An aspartate on an exposed loop marked one end of the binding site on UPF0178 protein H0V89_05845 from Myxococcia. More acidic residues clustered around it, and beyond them lay a helical surface rich in alanine.

Target sequence: MKIWIDGDGAPGAIKDMLFRAAERRAIDTVIVANRLLNVPRHPRIKAVKVDRGFDVADDWLVANAQPGDLVVTSDVPLAAALVAKGVEALSFRGELFTAANAKVRLAERDRVTEAREAGLVLGGGPPPFDARAGTAFANAFDRWLTAAQRRSST

Starting binder, an 89-residue minibinder: MLTYVELWRLFARDPDLAWEIVKEYLGNGLLPGVDNGKAYRELMKRERIIEAKASKVKDPEERRRAIARMRRIFLKQFIAELMVEALSN

Computed backbone of the complex, before any changes:
């Protein structure tokens, strides 16, 4: 079981939380970005730099993450592709992507894109990351980790 | 024949090649677990939109790059949708 972090766009609070969890809970954790990110010195925490280019980190994540792992990302098509190969994804706002909800989440993204092109939605983006999002993520991550550790204790 | 995961890996590196492979597979009914005919019609509809937008770009090299970019953006969502559809069937 391994945690993979989409480092392009990950809020600092999310990264810090995941690194603290990796240290306290002995979880292998990898952060991936198009630059080499600074990470705590710890045997279970690695930083990986991928080449520059559109979606190169996304390609790398799908290639390397395995069933039973968690990928932390808010990129909806990436999350859907991961779920299709049995890898769960958790957004920076605490939304868990599963086989059951991936189709709905992809469809919601299409609706927002269509509305923006029609001029019905101005400004477009999600609200800024804040303390509520950090709390929601922490709670969702703890639930996922608890469930994952129960599977491995049999 | 490329798997869905191999198609996902290809779209970012070579969107034009990924486009032609997906088009060939869908046109021949080869992708498992999806309605190939419906997906083919969706791809061809997007292809016409891309061609129309690209025709407005006069510089051939800029036009080629614009096509590749538009294909990559569409394929990211499109291949993910096919993968999820295949999982359900």
């Amino acid at each position: 079981m391994k945690i993979w972090i989409d480092g392009d766009g990950a809020p600092g609070a999310i990264k810090d939380m995941l690194f603290r969890a990796a240290e306290r809970r002995a979880i292998d954790t990898v952060i991936v970005a198009n630059r080499l990110l600074n990470v705590p010195r710890h045997p279970r925490i690695k930083a990986v730099k991928v080449d520059r280019g559109f979606d190169v980190a996304d390609d790398w994540l799908v290639a390397n993450a395995q069933p039973g792992d968690l990928v932390v990302t808010s990129d909806v098509p990436l999350a859907a592709a991961l779920v299709a190969k049995g890898v769960e994804a958790l957004s920076f706002r605490g939304e868990l992507f599963t086989a059951a909800n991936a189709k709905v989440r992809l469809a919601e993204r299409d609706r927002v894109t269509e509305a923006r092109e029609a001029g019905l939605v101005l400004g477009g983006g999600p609200p800024p990351f804040d303390a509520r999002a950090g709390t929601a993520f922490a709670n969702a991550f703890d639930r996922w980790l608890t469930a994952a550790q129960r599977r491995s204790s049999t | 024949m490329l798997t869905y995961v191999e198609l996902w890996r290809l779209f970012a590196r070579d969107p034009d090649l990924a486009w032609e492979i997906v088009k060939e597979y869908l046109g021949n009914g080869l992708l498992p677990g999806v309605d190939n005919g419906k997906a083919y019609r969706e791809l061809m509809k997007r292809e016409r939109i891309i061609e129309a937008k690209a025709s407005k770009v006069k510089d051939p090299e800029e036009r080629r790059r614009a096509i590749a970019r538009m294909r990559r953006i569409f394929l990211k969502q499109f291949i993910a949708e096919l993968m999820v559809e295949a999982l359900s069937n």

All structures and outcomes here came from computer predictions of the interface, not from measurements. The binder faced the target mainly with helices 1 and 4. Each round edited the reference, the best binder up to that point.

Round 1 made M83I in helix 4, where methionine lay against target Ala81 and Ala84. The variant was predicted to bind far better and became the reference. Isoleucine kept those partners, while binder Val5 gained target Ala84 and Lys85. A shorter, stiffer hydrophobic side chain probably let both helices settle onto this shallow patch.

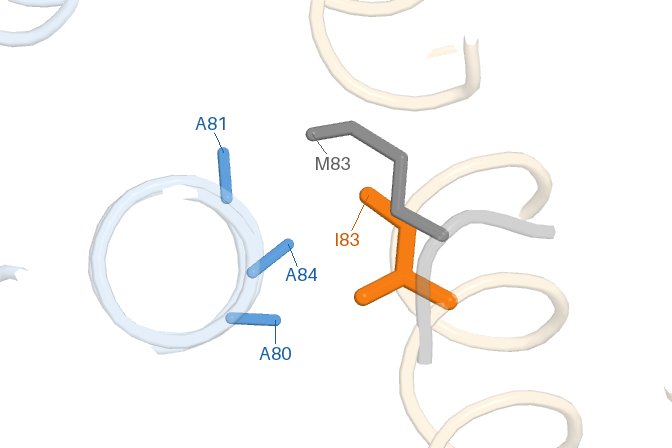
M83I beside target Ala80, Ala81 and Ala84, with the old side chain gray, the new one orange and target residues blue. Throughout, dashed lines are the polar contacts of just the one model drawn; the text follows the consensus of the predictions, so the two can differ.

Round 2 tried A12L in helix 1, where alanine only grazed target Phe54 and Asp55. This was predicted to be very damaging. Leucine reached target Asp55 and Asp59, but the neighboring binder Phe11 lost its contact with Asp55, suggesting that the two bulky side chains competed for room.

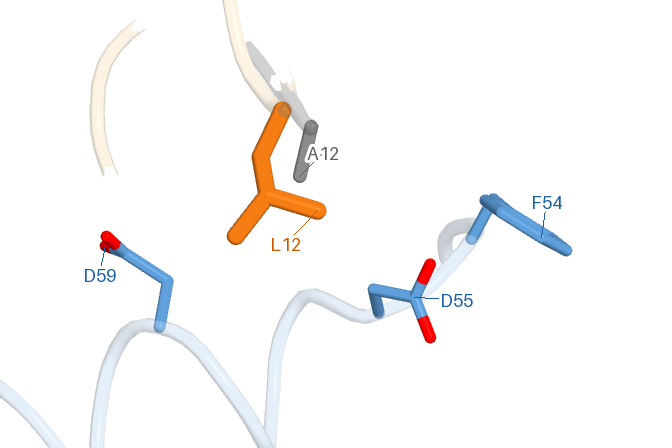
A12L near target Phe54, Asp55 and Asp59.

Round 3 combined F11Y, V84W and S88A. Binder Phe11 had rested on target Asp55, Val84 on Lys103 and Leu106, and Ser88 had brushed Ala99. The set was predicted to be tolerated, with no clear gain, and was not kept. Tyrosine hydrogen-bonded to target Asp55, tryptophan spread toward Phe97 and Arg105, and alanine met Ala102, Lys103 and Leu106. Binder Gln77 lost its hold on target Leu106, perhaps offsetting these gains.

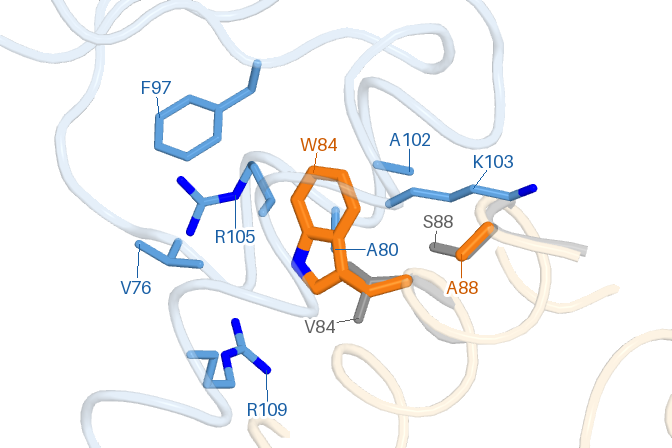
V84W and S88A near target Phe97, Ala102, Lys103 and Arg105, with the old binder overlaid on the new pose.

Round 4 paired F11K, replacing the ring on target Asp55, with E81L, replacing a glutamate that lay on target Leu106 close to the like-charged Asp110. The pair was predicted to bind worse. Lysine formed a salt bridge with Asp55 and leucine stayed on Leu106, but binder Gln77 lost its hydrogen bond to target Arg109. Neither edit could be blamed separately.

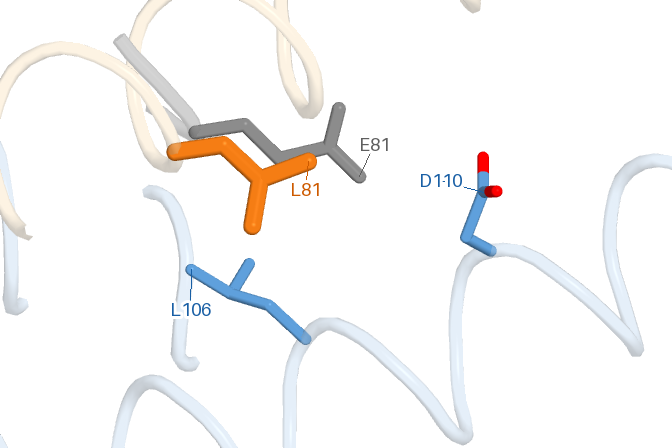
E81L beside target Leu106 and Asp110.

In round 5, R69K and L87I altered helix 4, where the arginine had no lasting target contact and the leucine lay on target Ala99. Binding was predicted to be far worse. Isoleucine still met Ala99 and lysine remained off the target, while binder Arg46 lost a salt bridge to target Glu117. The contacts offered no clear explanation.

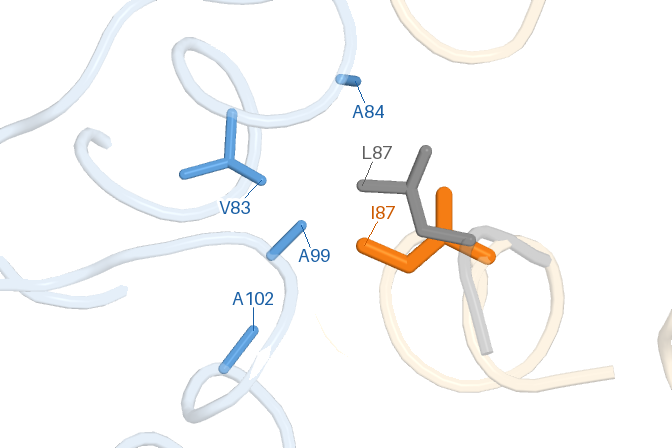
L87I near target Val83, Ala84, Ala99 and Ala102.

Round 6 made F11A alone, removing the ring from target Asp55. The edit was predicted to be very damaging. Alanine made no stable target contact, and binder Gln77 lost its hydrogen bond to target Asp110. With alanine at both binder positions 11 and 12, this end of helix 1 probably had too little to rest on the target.

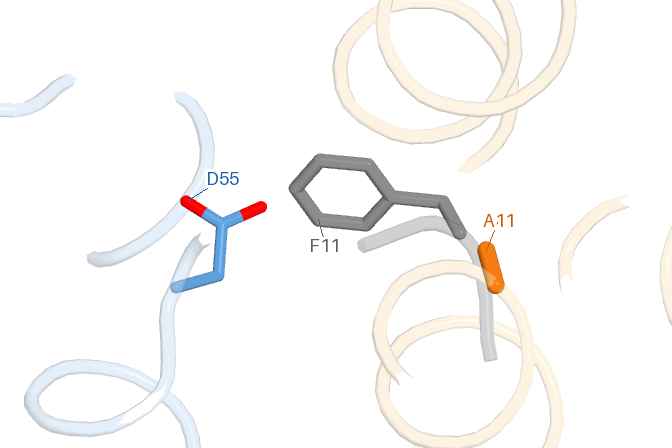
F11A beside target Asp55.

Round 7 introduced L87E where leucine met target Ala99. The variant was predicted to bind far worse, and it could not be placed reliably on the target. Its contacts were therefore uncertain, though a carboxylate would plausibly be a poor match for this nonpolar spot.

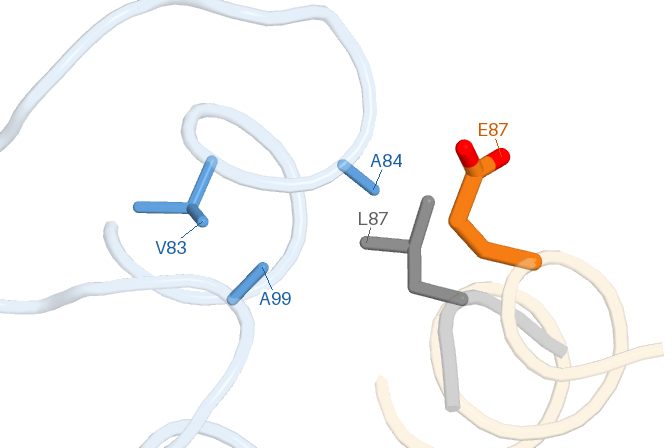
L87E near target Val83, Ala84 and Ala99.

Round 8 joined E81Y, at the glutamate on target Leu106, with I83S, at the isoleucine on target Ala81 and Ala84. Together they were predicted to be very damaging. Tyrosine only skimmed Leu106, serine scarcely reached Ala84, and binder Trp8 came away from target Pro77. Lost hydrophobic packing was a likely cause, but either edit could have contributed.

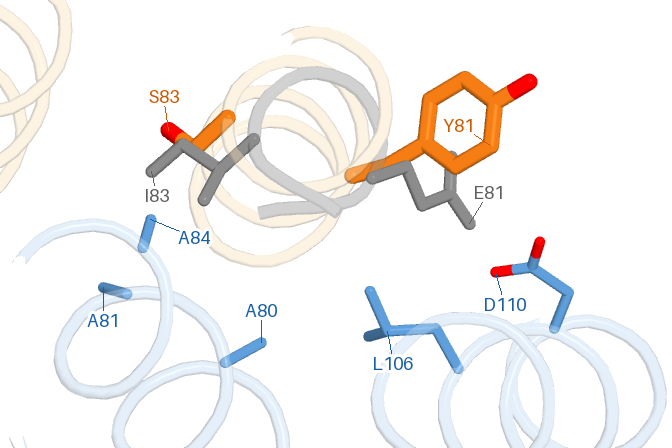
E81Y and I83S near target Ala81, Ala84, Leu106 and Asp110.

Round 9 made R9V, R13F and R46K. Binder Arg9 and Arg13 had formed salt bridges with target Asp59, Arg9 also lying along Val62 and Ala63, while Arg46 in helix 3 paired with Glu117. Far worse binding was predicted. Lysine preserved the Glu117 bridge, but valine hardly reached the target and phenylalanine merely leaned on Asp59. Leaving that carboxylate without its positive partners was the likeliest cost.

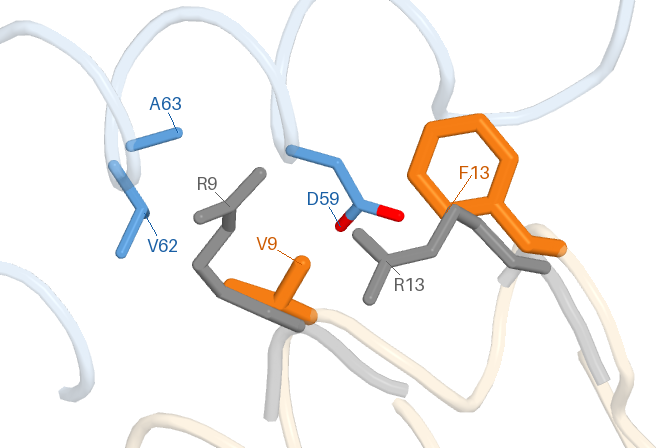
R9V and R13F near target Asp59, Val62 and Ala63.

Round 10 tested I83K where isoleucine covered target Ala81 and Ala84. It was predicted to bind far worse, with no trustworthy model of the bound state. The alanine patch presumably offered nothing to compensate a buried charge.

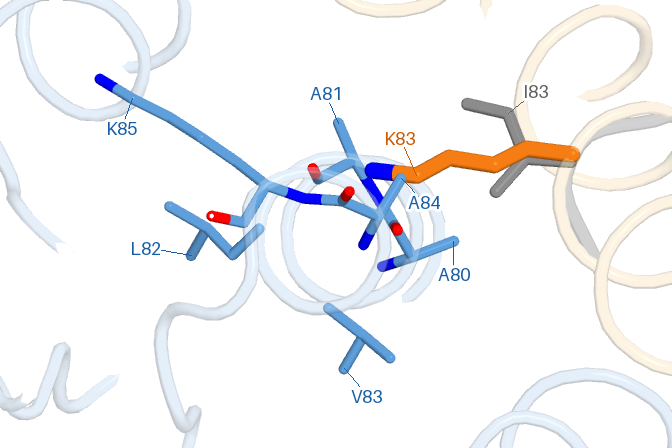
I83K near target Ala80, Ala81, Ala84 and Lys85, with the variant overlaid on the earlier pose.

Round 11 combined W8F and D59S. The tryptophan in helix 1 had sat against target Val62, Pro77, Leu78 and Ala81, whereas the binder's own Asp59, in a loop, made no stable target contact. The pair was predicted to be advantageous and entered the reference. Phenylalanine kept the same partners, serine stayed off the target, and binder Ile83 gained target Ala80. The smaller ring may have fitted more snugly, although a contribution from D59S could not be excluded.

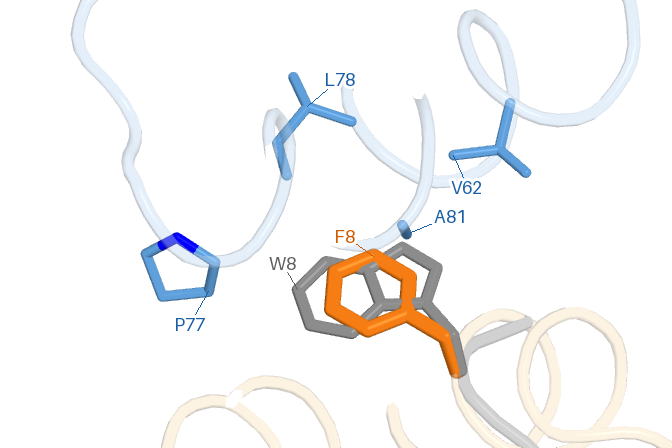
W8F among target Val62, Pro77, Leu78 and Ala81.

Round 12 made E81K, reversing the charge of the glutamate that lay on target Leu106 near Asp110. This variant was predicted to bind worse. Lysine stayed on Leu106 but formed no salt bridge with Asp110, and binder Arg72 lost its bridge to target Asp55. Relieving the apparent repulsion was not enough, and the local contacts did not show why.

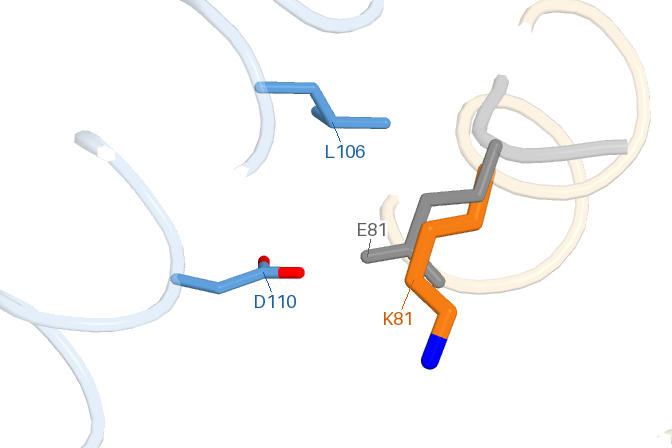
E81K beside target Leu106 and Asp110.

Round 13 brought together A12L, at the alanine grazing target Phe54 and Asp55, and E42V and M44I, at helix 3 positions without lasting target contacts. The combination was predicted to be damaging. Leucine met target Asp55, Asp58 and Asp59, and the helix 3 residues remained uninvolved. Binder Phe11 again lost Asp55, consistent with crowding, though the other edits may also have mattered.

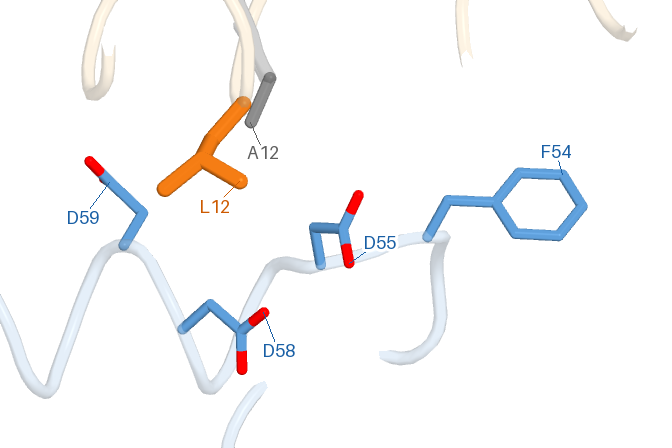
A12L near target Phe54, Asp55, Asp58 and Asp59.

Round 14 made F8M, at the ring against target Val62, Pro77, Leu78 and Ala81, and L87F, at the leucine then touching target Ala84 and Ala99. The prediction was for far worse binding, and no dependable arrangement of the complex emerged. Methionine may have been too flexible or phenylalanine too large, but the effects could not be separated.

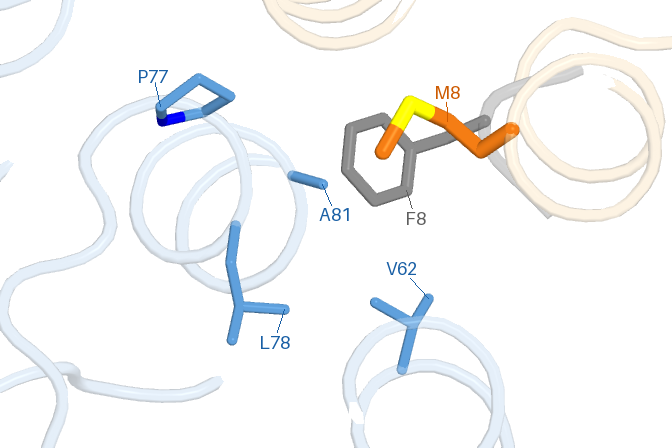
F8M among target Val62, Pro77, Leu78 and Ala81.

Round 15 paired F11Y, at the ring on target Asp55, with R72F, at a helix 4 arginine that lay on target Phe54 and formed a salt bridge with Asp55. These edits were predicted to be very damaging. Tyrosine hydrogen-bonded to Asp55, and the new phenylalanine touched Phe54 and Asp55 without replacing the charge. Since F11Y had been tolerated within round 3, losing the arginine seemed the likelier cause.

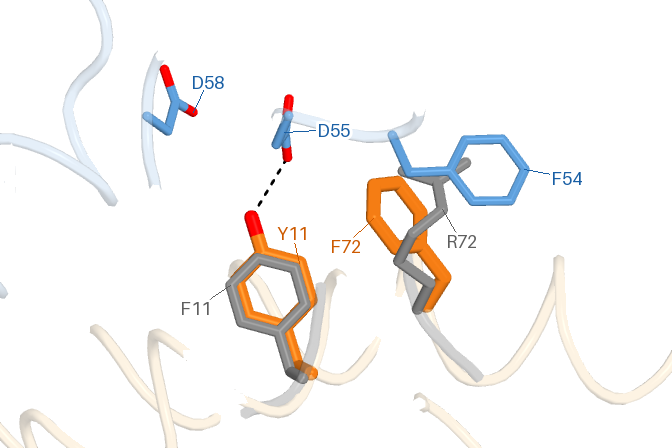
R72F and F11Y near target Phe54, Asp55 and Asp58.

Round 16 combined F11A, A12L and Q77N. Binder Phe11 had rested on target Asp55, with Ala12 just brushing it, while Gln77 in helix 4 lay on target Leu106 and hydrogen-bonded to its backbone, Arg109 and Asp110. The variant was predicted to bind better and became the reference. Ala11 left the target, Leu12 covered Asp55, Asp58 and Asp59, and Asn77 kept only the bond to Arg109. F11A and A12L had each been predicted to be damaging alone, so removing the ring may have freed leucine to take over its role. The share due to Q77N remained unknown.

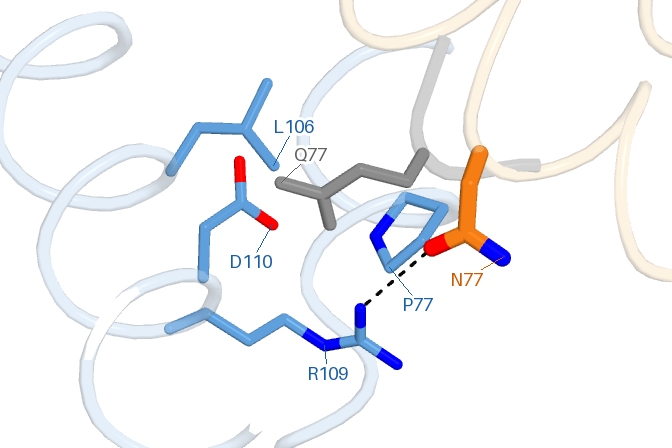
Q77N near target Pro77, Leu106, Arg109 and Asp110.

That design was the best overall, carrying W8F, F11A, A12L, D59S, Q77N and M83I. It was predicted to bind far better than the starting binder, with a confidently modelled interface.

Final binder: MLTYVELFRLALRDPDLAWEIVKEYLGNGLLPGVDNGKAYRELMKRERIIEAKASKVKSPEERRRAIARMRRIFLKNFIAELIVEALSN

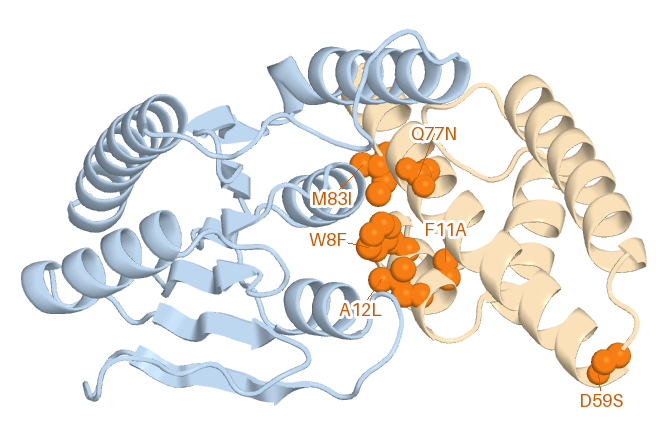
The whole final complex, with the target pale blue, the binder pale orange and side chains changed from the start as orange spheres.

Overall, the predictions favored compact hydrophobic side chains on the target's nonpolar face: isoleucine at binder position 83 over target Ala80, Ala81 and Ala84, phenylalanine at 8 against Val62 and Pro77, and leucine at 87 on Ala99. Binder Val84 covered target Ala102, Lys103 and Leu106, where a set of edits including tryptophan brought no gain.

At the acidic end, they favored keeping binder Arg9 and Arg13 opposite target Asp59, and Arg72 by the Phe54–Asp55 loop. Binder Lys76, never edited, formed salt bridges with target Asp55, Asp58 and Asp75. Binder positions 11 and 12 did best with one bulky side chain between them, and asparagine at 77 retained a hydrogen bond to target Arg109.

The changes to avoid, by these predictions, were charges at binder positions 83 and 87, hydrophobic replacements for the arginines facing the aspartates, and making positions 11 and 12 both large or both small. No variant replacing binder Glu81 was favored either, despite its closeness to target Asp110.